Mutational analysis of an antibody Fv modeled against a Cytophagales XRE-family regulator

Target, a Cytophagales transcriptional regulator with an XRE-family helix-turn-helix domain: MYIGSKLRKLRDQRRISTREIADKAGIAQSTYLDWEQDKTSPRLKNFAKLAEAFQLSPKELMDYLLDGKGEETLRS

Starting Fv, heavy chain (HC) and light chain (LC): VH: QVQLQQSGAELVKPGASVKISCKASGVTLTKYYMNWVKQRPGKGLEWIGQIDPEDGKTNYNGKFKGKATLTADKSSSTAYMQLSSLSSEDSAVYFCARGFDRRGVSFMDYWGQGTSVTVSS VL: DIQMTQTTSSLSASLGDRVTISCRASQDTGDRLNWYQQKPDGTVKLLIYYVFATESGVPSRFSGSGSGTDYSLTISNLEQEDIATYFCQQYKNPPYTFGGGTKLEIK

In silico complex, binder last:
């Protein structure tokens, strides 16, 4: 799942560091950095923690991360 | 409103070939993969393969290599599946389904109505 | 290939019930799991993708859960329109295989 730029944008909108969002979510900073860099993808268990840290429901976060169809190349 | 309109039912003899069409409207065909799915009565759903209508590249389920051939015509917004050397095992309903493959997520969000193919002696 | 198993092929429930449909993968899907609904007239639509994310227009009484190899679709407050067959599908690796389906009937 390639969501790193969307995660960074969401975090930038809240003006917090990668350490701050990771701490808030109870997730290792290195794990969160791997997600922002598209090295790995969140699993459902960590996704829920991340959504709560962003003050979003899991569905709201997923809709945001994938609602990049306006970036217009819908193929890899 | 996205619509996938498939060609009508086919009754064919063993050993023949059939070509099923899937016309897309309300969407730009080349922005999405087109998937094809087989459903035999009582057997559930089988993924046949997908085509990238932009460049014609295909990815097949190995079970259907040599049986199914996927093509697309960008100018008519139509995808096609040809089934060759038909036998009774090919009697099924066949669906086309638009594939959304973005950010490592792949799902089939819009499906055609299905095309019944009956192979009879 | 990743095999998808829905051990319950048929399920009967009453209006208003909460029902849960199970799906098991032969190997970890990495949370790449979809649910589809096929109505009696044969029409198919996407319900849920990425285990839990509901497609636009899907009623909130549908929810998905699970991880690894074990996944579930839950329908709360069952309605007459929910009579259908439900299929899970993995999309971690081609071929993108489906479960055998669970047919839901209202008794």
């Amino acid at each position: 799942m390639y969501i790193g730029s969307k995660l960074r944008k969401l975090r930038d909108q809240r003006r917090i560091s990668t350490r701050e969002i990771a701490d808030k979510a109870g997730i290792a900073q290195s794990t969160y950095l791997d997600w922002e860099q598209d090295k790995t993808s969140p699993r459902l268990k960590n996704f829920a923690k991340l959504a709560e840290a962003f003050q979003l429901s899991p569905k709201e976060l997923m809709d945001y991360l994938l609602d990049g169809k306006g970036e217009e190349t819908l193929r890899s | 409103q996205v619509q996938l309109q498939q060609s009508g039912a086919e009754l064919v003899k063993p050993g023949a070939s059939v070509k099923i069409s899937c016309k897309a409207s309300g969407v730009t065909l080349t922005k999405y993969y087109m998937n094809w799915v087989k459903q035999r009565p009582g057997k559930g759903l089988e993924w046949i393969g997908q085509i990238d209508p932009e460049d014609g590249k295909t990815n097949y389920n190995g079970k259907f290599k040599g049986k199914a051939t996927l093509t697309a015509d960008k100018s008519s917004s139509t995808a096609y599946m040809q089934l060759s050397s038909l036998s009774s095992e090919d009697s099924a309903v066949y669906f086309c389904a638009r594939g959304f493959d973005r950010r490592g997520v792949s799902f089939m969000d819009y499906w055609g109505q299905g095309t019944s193919v009956t192979v009879s002696s | 290939d990743i095999q998808m198993t829905q051990t319950t092929s048929s399920l009967s429930a009453s209006l208003g019930d909460r029902v849960t449909i199970s799906c098991r993968a032969s190997q970890d899907t990495g949370d790449r799991l979809n649910w589809y609904q096929q109505k009696p007239d044969g029409t198919v639509k996407l319900l849920i993708y990425y285990v839990f994310a509901t497609e636009s227009g899907v009623p909130s009484r549908f929810s998905g859960s699970g991880s690894g190899t074990d996944y579930s679709l839950t329908i709360s407050n069952l309605e007459q329109e929910d009579i259908a067959t439900y299929f899970c599908q993995q999309y971690k690796n081609p071929p993108y295989t489906f479960g055998g389906g669970t047919k839901l009937e209202i008794k």

All structures and binding outcomes were predicted from modeled complexes, not measured. Residues are numbered sequentially along each chain, and those without an HC or LC label belong to the target.

The site comprised a hydrophobic, largely helical patch (L44, F47, P58, M62 and L66), the N-terminus, the S41–R43 loop and the C-terminal tail. In the starting design, LC CDR2 covered much of the patch, HC CDR3 reached the N-terminus and L66, and acidic binder residues paired with R43 and R75.

According to the structural model, design 1, HC Y32W/D101S with LC D28R, greatly decreased binding. HC Y32 had rested against L74, HC D101 had grazed the tail, and LC D28 had formed a salt bridge with R43. No reliable complex emerged. Placing arginine opposite R43 plausibly turned attraction into repulsion, although the mutations were not separated.

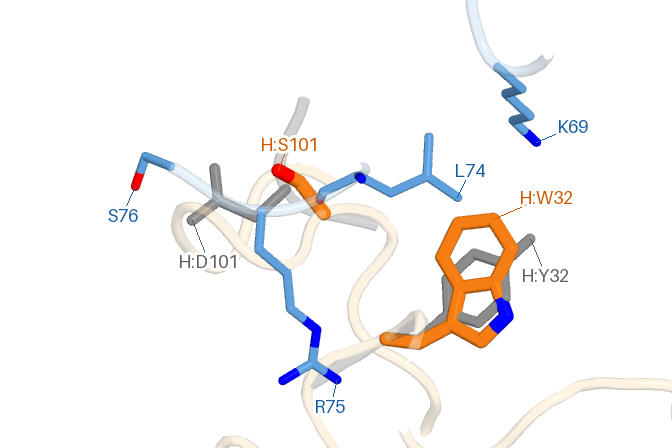
HC Y32W/D101S overlaid on the earlier pose near K69, L74, R75 and S76, with old side chains gray, new ones orange and target residues blue. Throughout, dashed lines are the polar contacts of just the one model drawn; the text goes by what most predictions agree on, which may be fewer bonds.

Design 2, HC K31Q with LC G30Q, made predicted binding much weaker. HC K31 had only brushed E72, L74 and R75, and LC G30 had lain at the edge of R43. The variant could not be placed with confidence, which such marginal contacts did not explain.

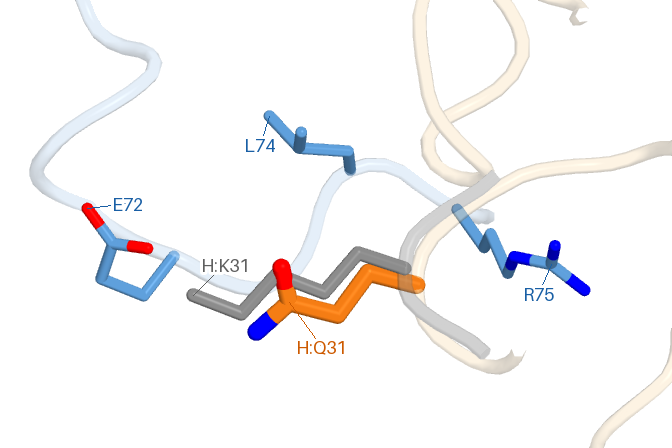
HC K31Q overlaid on the earlier pose near E72, L74 and R75.

When HC R102L and LC R32E were introduced in design 3, predicted binding weakened sharply. HC R102 in CDR3 had lightly touched L66 and T73, and LC R32 in CDR1 had skimmed M1 and S41. The pair made the binder more negative, but with no dependable pose, the cause remained unclear.

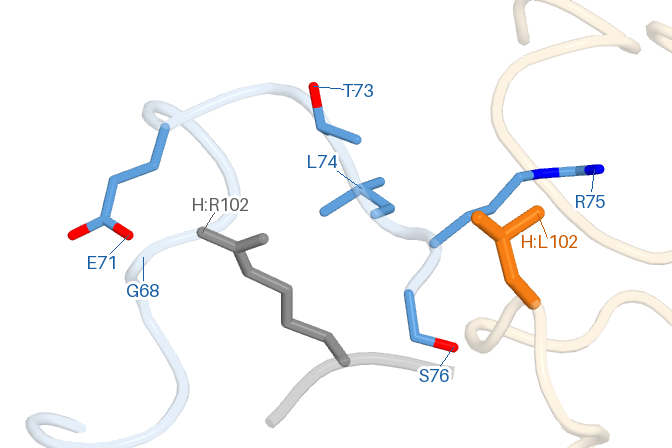
HC R102L overlaid on the earlier pose near E71, T73 and L74.

In the model, design 4, HC D52G with LC D31V/F52S, greatly decreased binding and left the pose unresolved. HC D52 had formed a salt bridge with R75, LC D31 had hydrogen-bonded to the L44 backbone, and LC F52 had covered L44, F47, P58 and M62. Glycine and valine lack polar side chains, and serine offers little hydrophobic surface, so any of the three could have contributed.

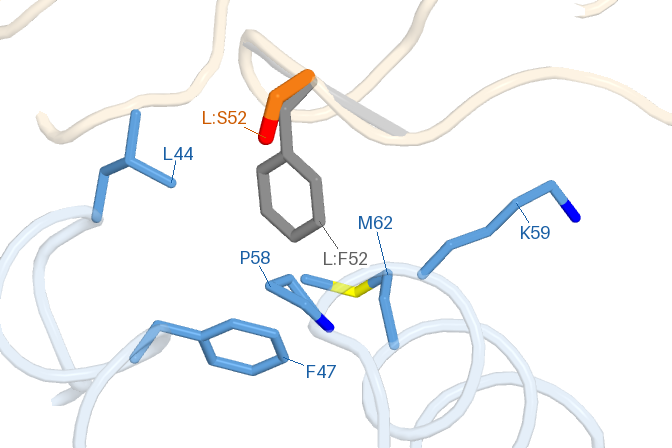
LC F52S overlaid on the earlier pose near L44, F47, P58 and M62.

Design 5, HC Y33W/R102N with LC D31N, also made predicted binding much weaker, with no trustworthy pose. HC Y33 had made no steady contact, and HC R102 only faint ones. Asparagine preserves the shape of LC D31 but not its charge, which may have mattered beside R43 and the L44 backbone.

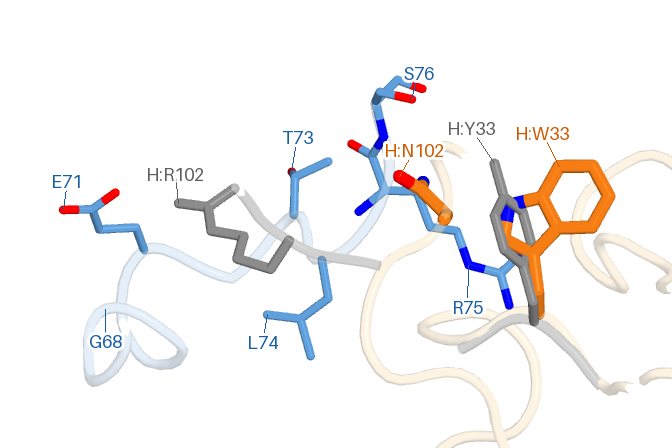
HC Y33W/R102N overlaid on the earlier pose near T73, L74 and R75.

With HC D101W/V105Q introduced into CDR3 in design 6, predicted binding fell steeply. HC D101 had been peripheral, whereas HC V105 had sat against M1 and L66. Polar glutamine probably suited those nonpolar neighbors poorly, and tryptophan may have crowded the loop, but the model gave no firm placement to check.

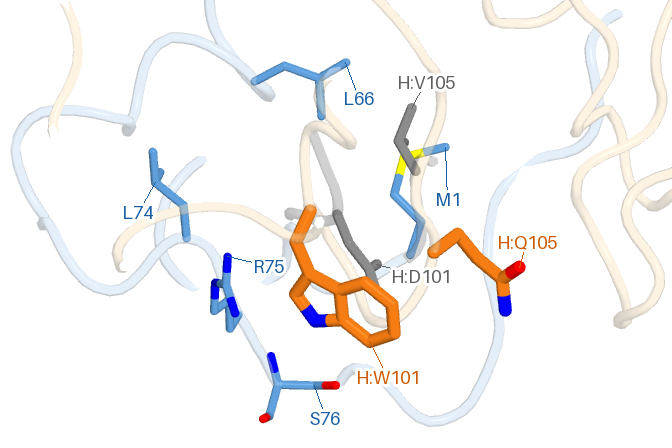
HC D101W/V105Q overlaid on the earlier pose near M1, L66 and L74.

According to the model, design 7, HC D101H with LC Y50R/T54D, greatly decreased binding and yielded no reliable complex. LC Y50 had lain against M1 and M62 and hydrogen-bonded to the P42 backbone, while the other two residues had made glancing contacts. A charge between the methionines was a plausible liability.

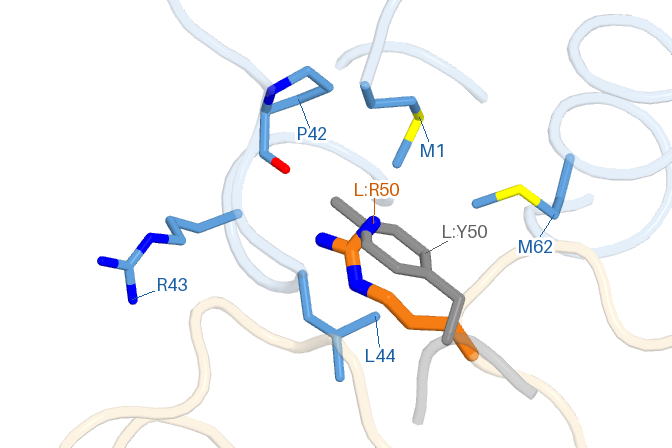
LC Y50R overlaid on the earlier pose near M1, P42 and M62.

Design 8, LC Y50F/T54P/E55A, made predicted binding stronger. LC F50 gave up the hydrogen bond to P42 but stayed against M1 and M62, suggesting that the ring mattered more than the hydroxyl. Where threonine had only grazed K59, LC P54 pressed against it and formed a hydrogen bond through its own backbone, perhaps helped by a stiffer CDR2. LC position 55 made no steady contact before or after. The pose shifted, and HC R103 lost contact with L66. All three mutations were carried forward as the running best.

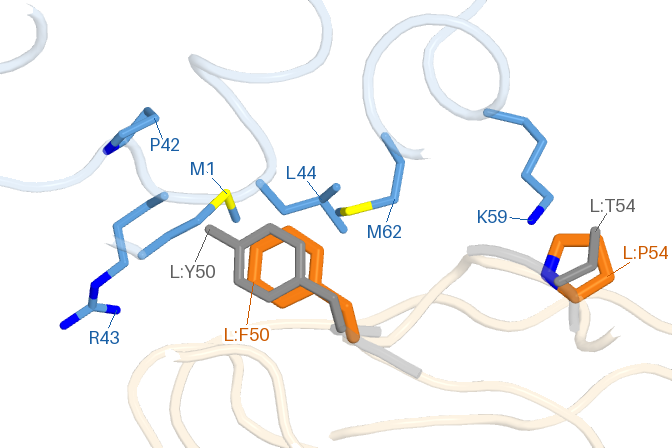
LC Y50F/T54P near M1, P42, K59 and M62.

When HC R103K and LC D28Y/F50Y were introduced in design 9, predicted binding weakened sharply and the pose became uncertain. HC R103 had hydrogen-bonded to the Y2 and L65 backbones and formed a salt bridge with E71. Lysine keeps the charge but probably could not reproduce that network without a guanidinium group. LC D28Y also removed the partner of R43, while LC F50Y merely restored the starting residue.

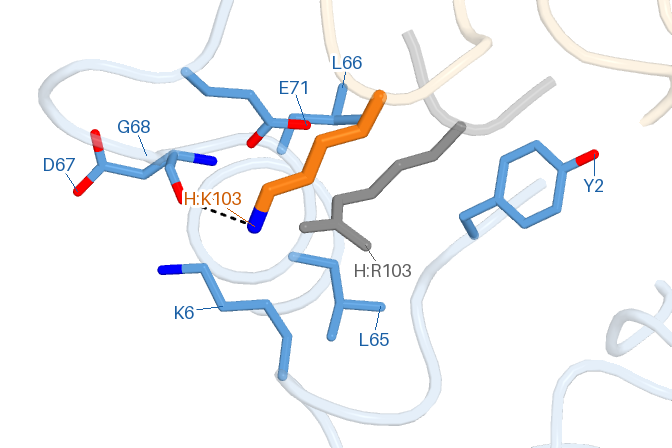
HC R103K near Y2, K6, L65 and E71.

The model indicated that design 10, HC F100Y with LC R32Y, greatly decreased binding. HC F100 had rested on L66, and LC R32 had brushed M1. An added hydroxyl may have been unfavorable beside the leucine, but without a credible pose neither tyrosine could be singled out.

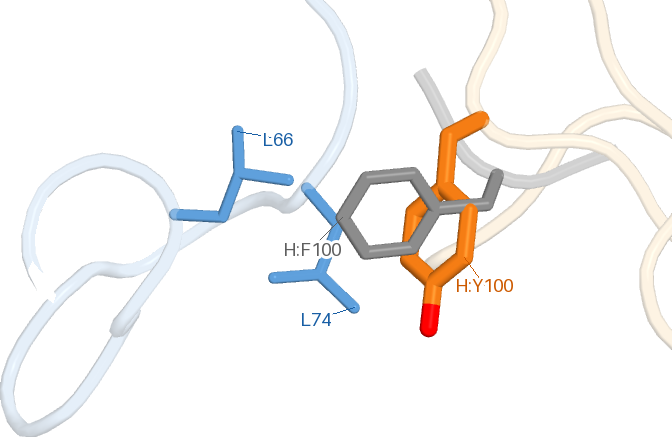
HC F100Y overlaid on the earlier pose near L66 and L74.

Design 11, HC K31L with LC D31T/F52V, made predicted binding much weaker, again without a settled pose. HC K31 had been marginal, but LC D31 had bonded to the L44 backbone and LC F52 had spanned the hydrophobic patch. Threonine may have replaced the carboxylate poorly, and valine may have left the patch underfilled.

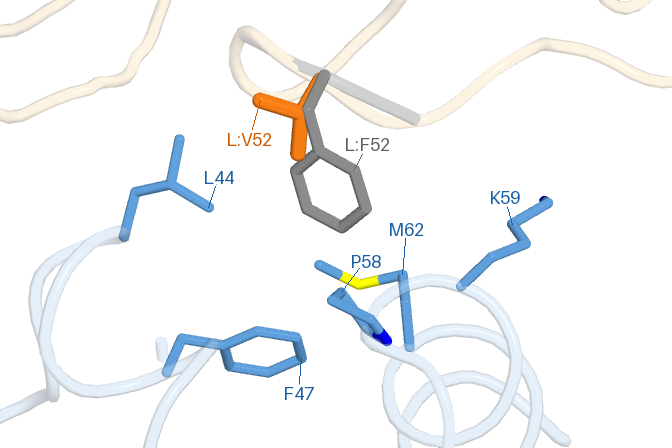
LC F52V overlaid on the earlier pose near L44, F47, P58 and M62.

With LC G30L/A53L introduced in design 12, predicted binding stayed about the same. Both leucines extended previously faint contacts, LC L30 to R43 and LC L53 to P58, K59 and M62. LC D31 gained a salt bridge with R43, but LC F52 lost M62, and LC Y49 lost M62 and L66. Gains and losses apparently canceled, and the running best was unchanged.

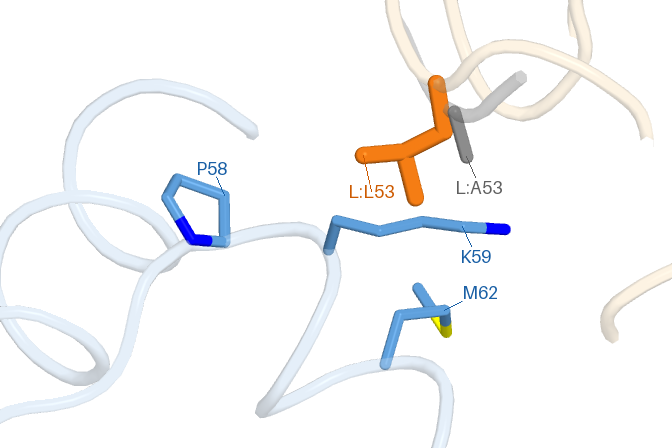
LC A53L near P58, K59 and M62.

According to the model, design 13, LC F52I/A53L, greatly increased binding. LC I52 kept L44 and P58 but relinquished F47, K59 and M62. LC L53 covered P58, K59 and M62, and LC F50 now reached L44 and F47, although LC Y49 lost L66 and LC P54 lost its nonpolar contact with K59. Since LC A53L had brought no net gain in design 12 beside phenylalanine, the smaller isoleucine may have let its neighbors fit the patch better. This design became the running best.

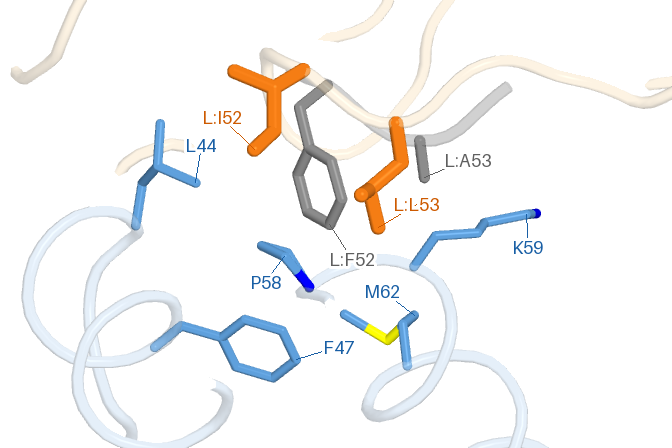
LC F52I/A53L near L44, F47, P58, K59 and M62.

Design 14, HC F100Y with LC R32Y/N93Q, made predicted binding weaker. HC Y100 still touched L66, and LC position 93 remained without steady contact. LC Y32 traded the arginine's hydrogen bond to S41 for one to the P42 backbone and lay against M1 and S41. The pose shifted, with LC V51 losing L44 and LC Y49 gaining a hydrogen bond to D63. These exchanges did not clearly explain the decline.

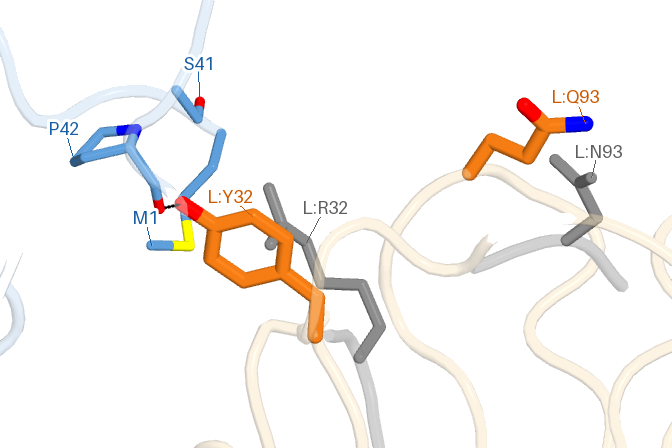
LC R32Y/N93Q near M1, S41 and P42.

When HC S106L and LC G30L/R32Y were introduced in design 15, predicted binding improved, and all three were kept. LC Y32 preserved the hydrogen bond to S41 and added one to the M1 backbone. LC L30 only grazed R43, and HC L106, like the serine, made no steady contact. The new bond was the most visible gain, though its contribution was not isolated. That LC R32Y was tolerated here pointed toward HC F100Y as the likelier liability in designs 10 and 14.

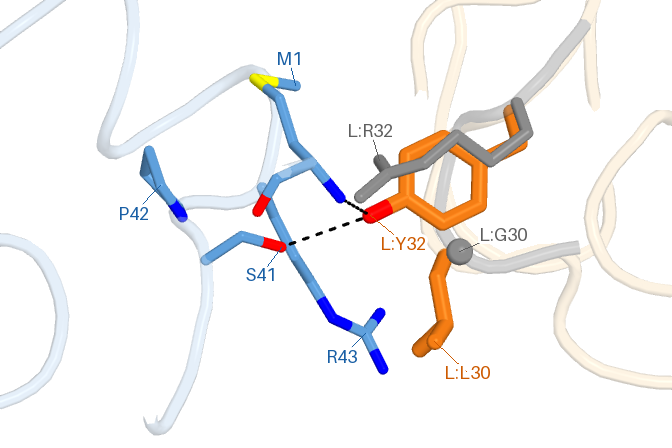
LC G30L/R32Y near M1, S41, P42 and R43.

Design 15 was the best overall, with a confidently modeled interface and predicted binding far stronger than at the start. It carried HC S106L and LC G30L/R32Y/Y50F/F52I/A53L/T54P/E55A.

Final sequence: VH: QVQLQQSGAELVKPGASVKISCKASGVTLTKYYMNWVKQRPGKGLEWIGQIDPEDGKTNYNGKFKGKATLTADKSSSTAYMQLSSLSSEDSAVYFCARGFDRRGVLFMDYWGQGTSVTVSS VL: DIQMTQTTSSLSASLGDRVTISCRASQDTLDYLNWYQQKPDGTVKLLIYFVILPASGVPSRFSGSGSGTDYSLTISNLEQEDIATYFCQQYKNPPYTFGGGTKLEIK

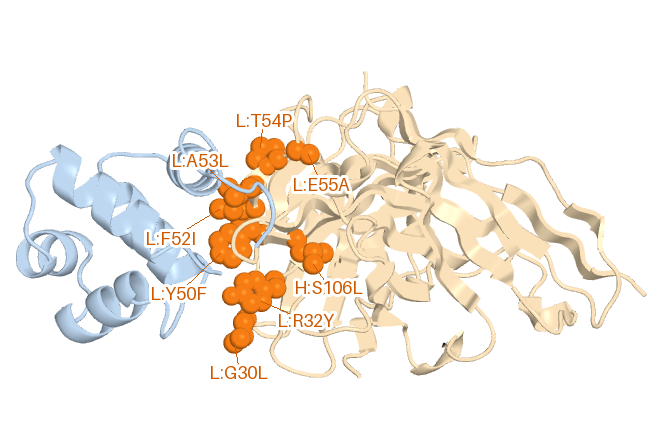
The final complex, with the target pale blue, the binder pale orange and side chains differing from the start as orange spheres.

The predictions favored a closely fitted hydrophobic LC CDR2 over L44, F47, P58 and M62: phenylalanine at 50, valine at 51, isoleucine paired with leucine at 52 and 53, and proline at 54 beside K59. They favored nonpolar HC F100 and HC V105 against L66. Polar anchors surrounded this core: HC R103 to Y2, S5, L65 and E71, HC R102 to the L66 and T73 backbones, LC D28 to R43, LC D31 to the L44 backbone, and LC Y32 to M1 and S41. They disfavored replacing those arginines or aspartates, even conservatively, putting charged, polar or undersized side chains against the hydrophobic patch, and adding a hydroxyl to HC F100. Because every design combined mutations, these preferences remained inferences about individual positions.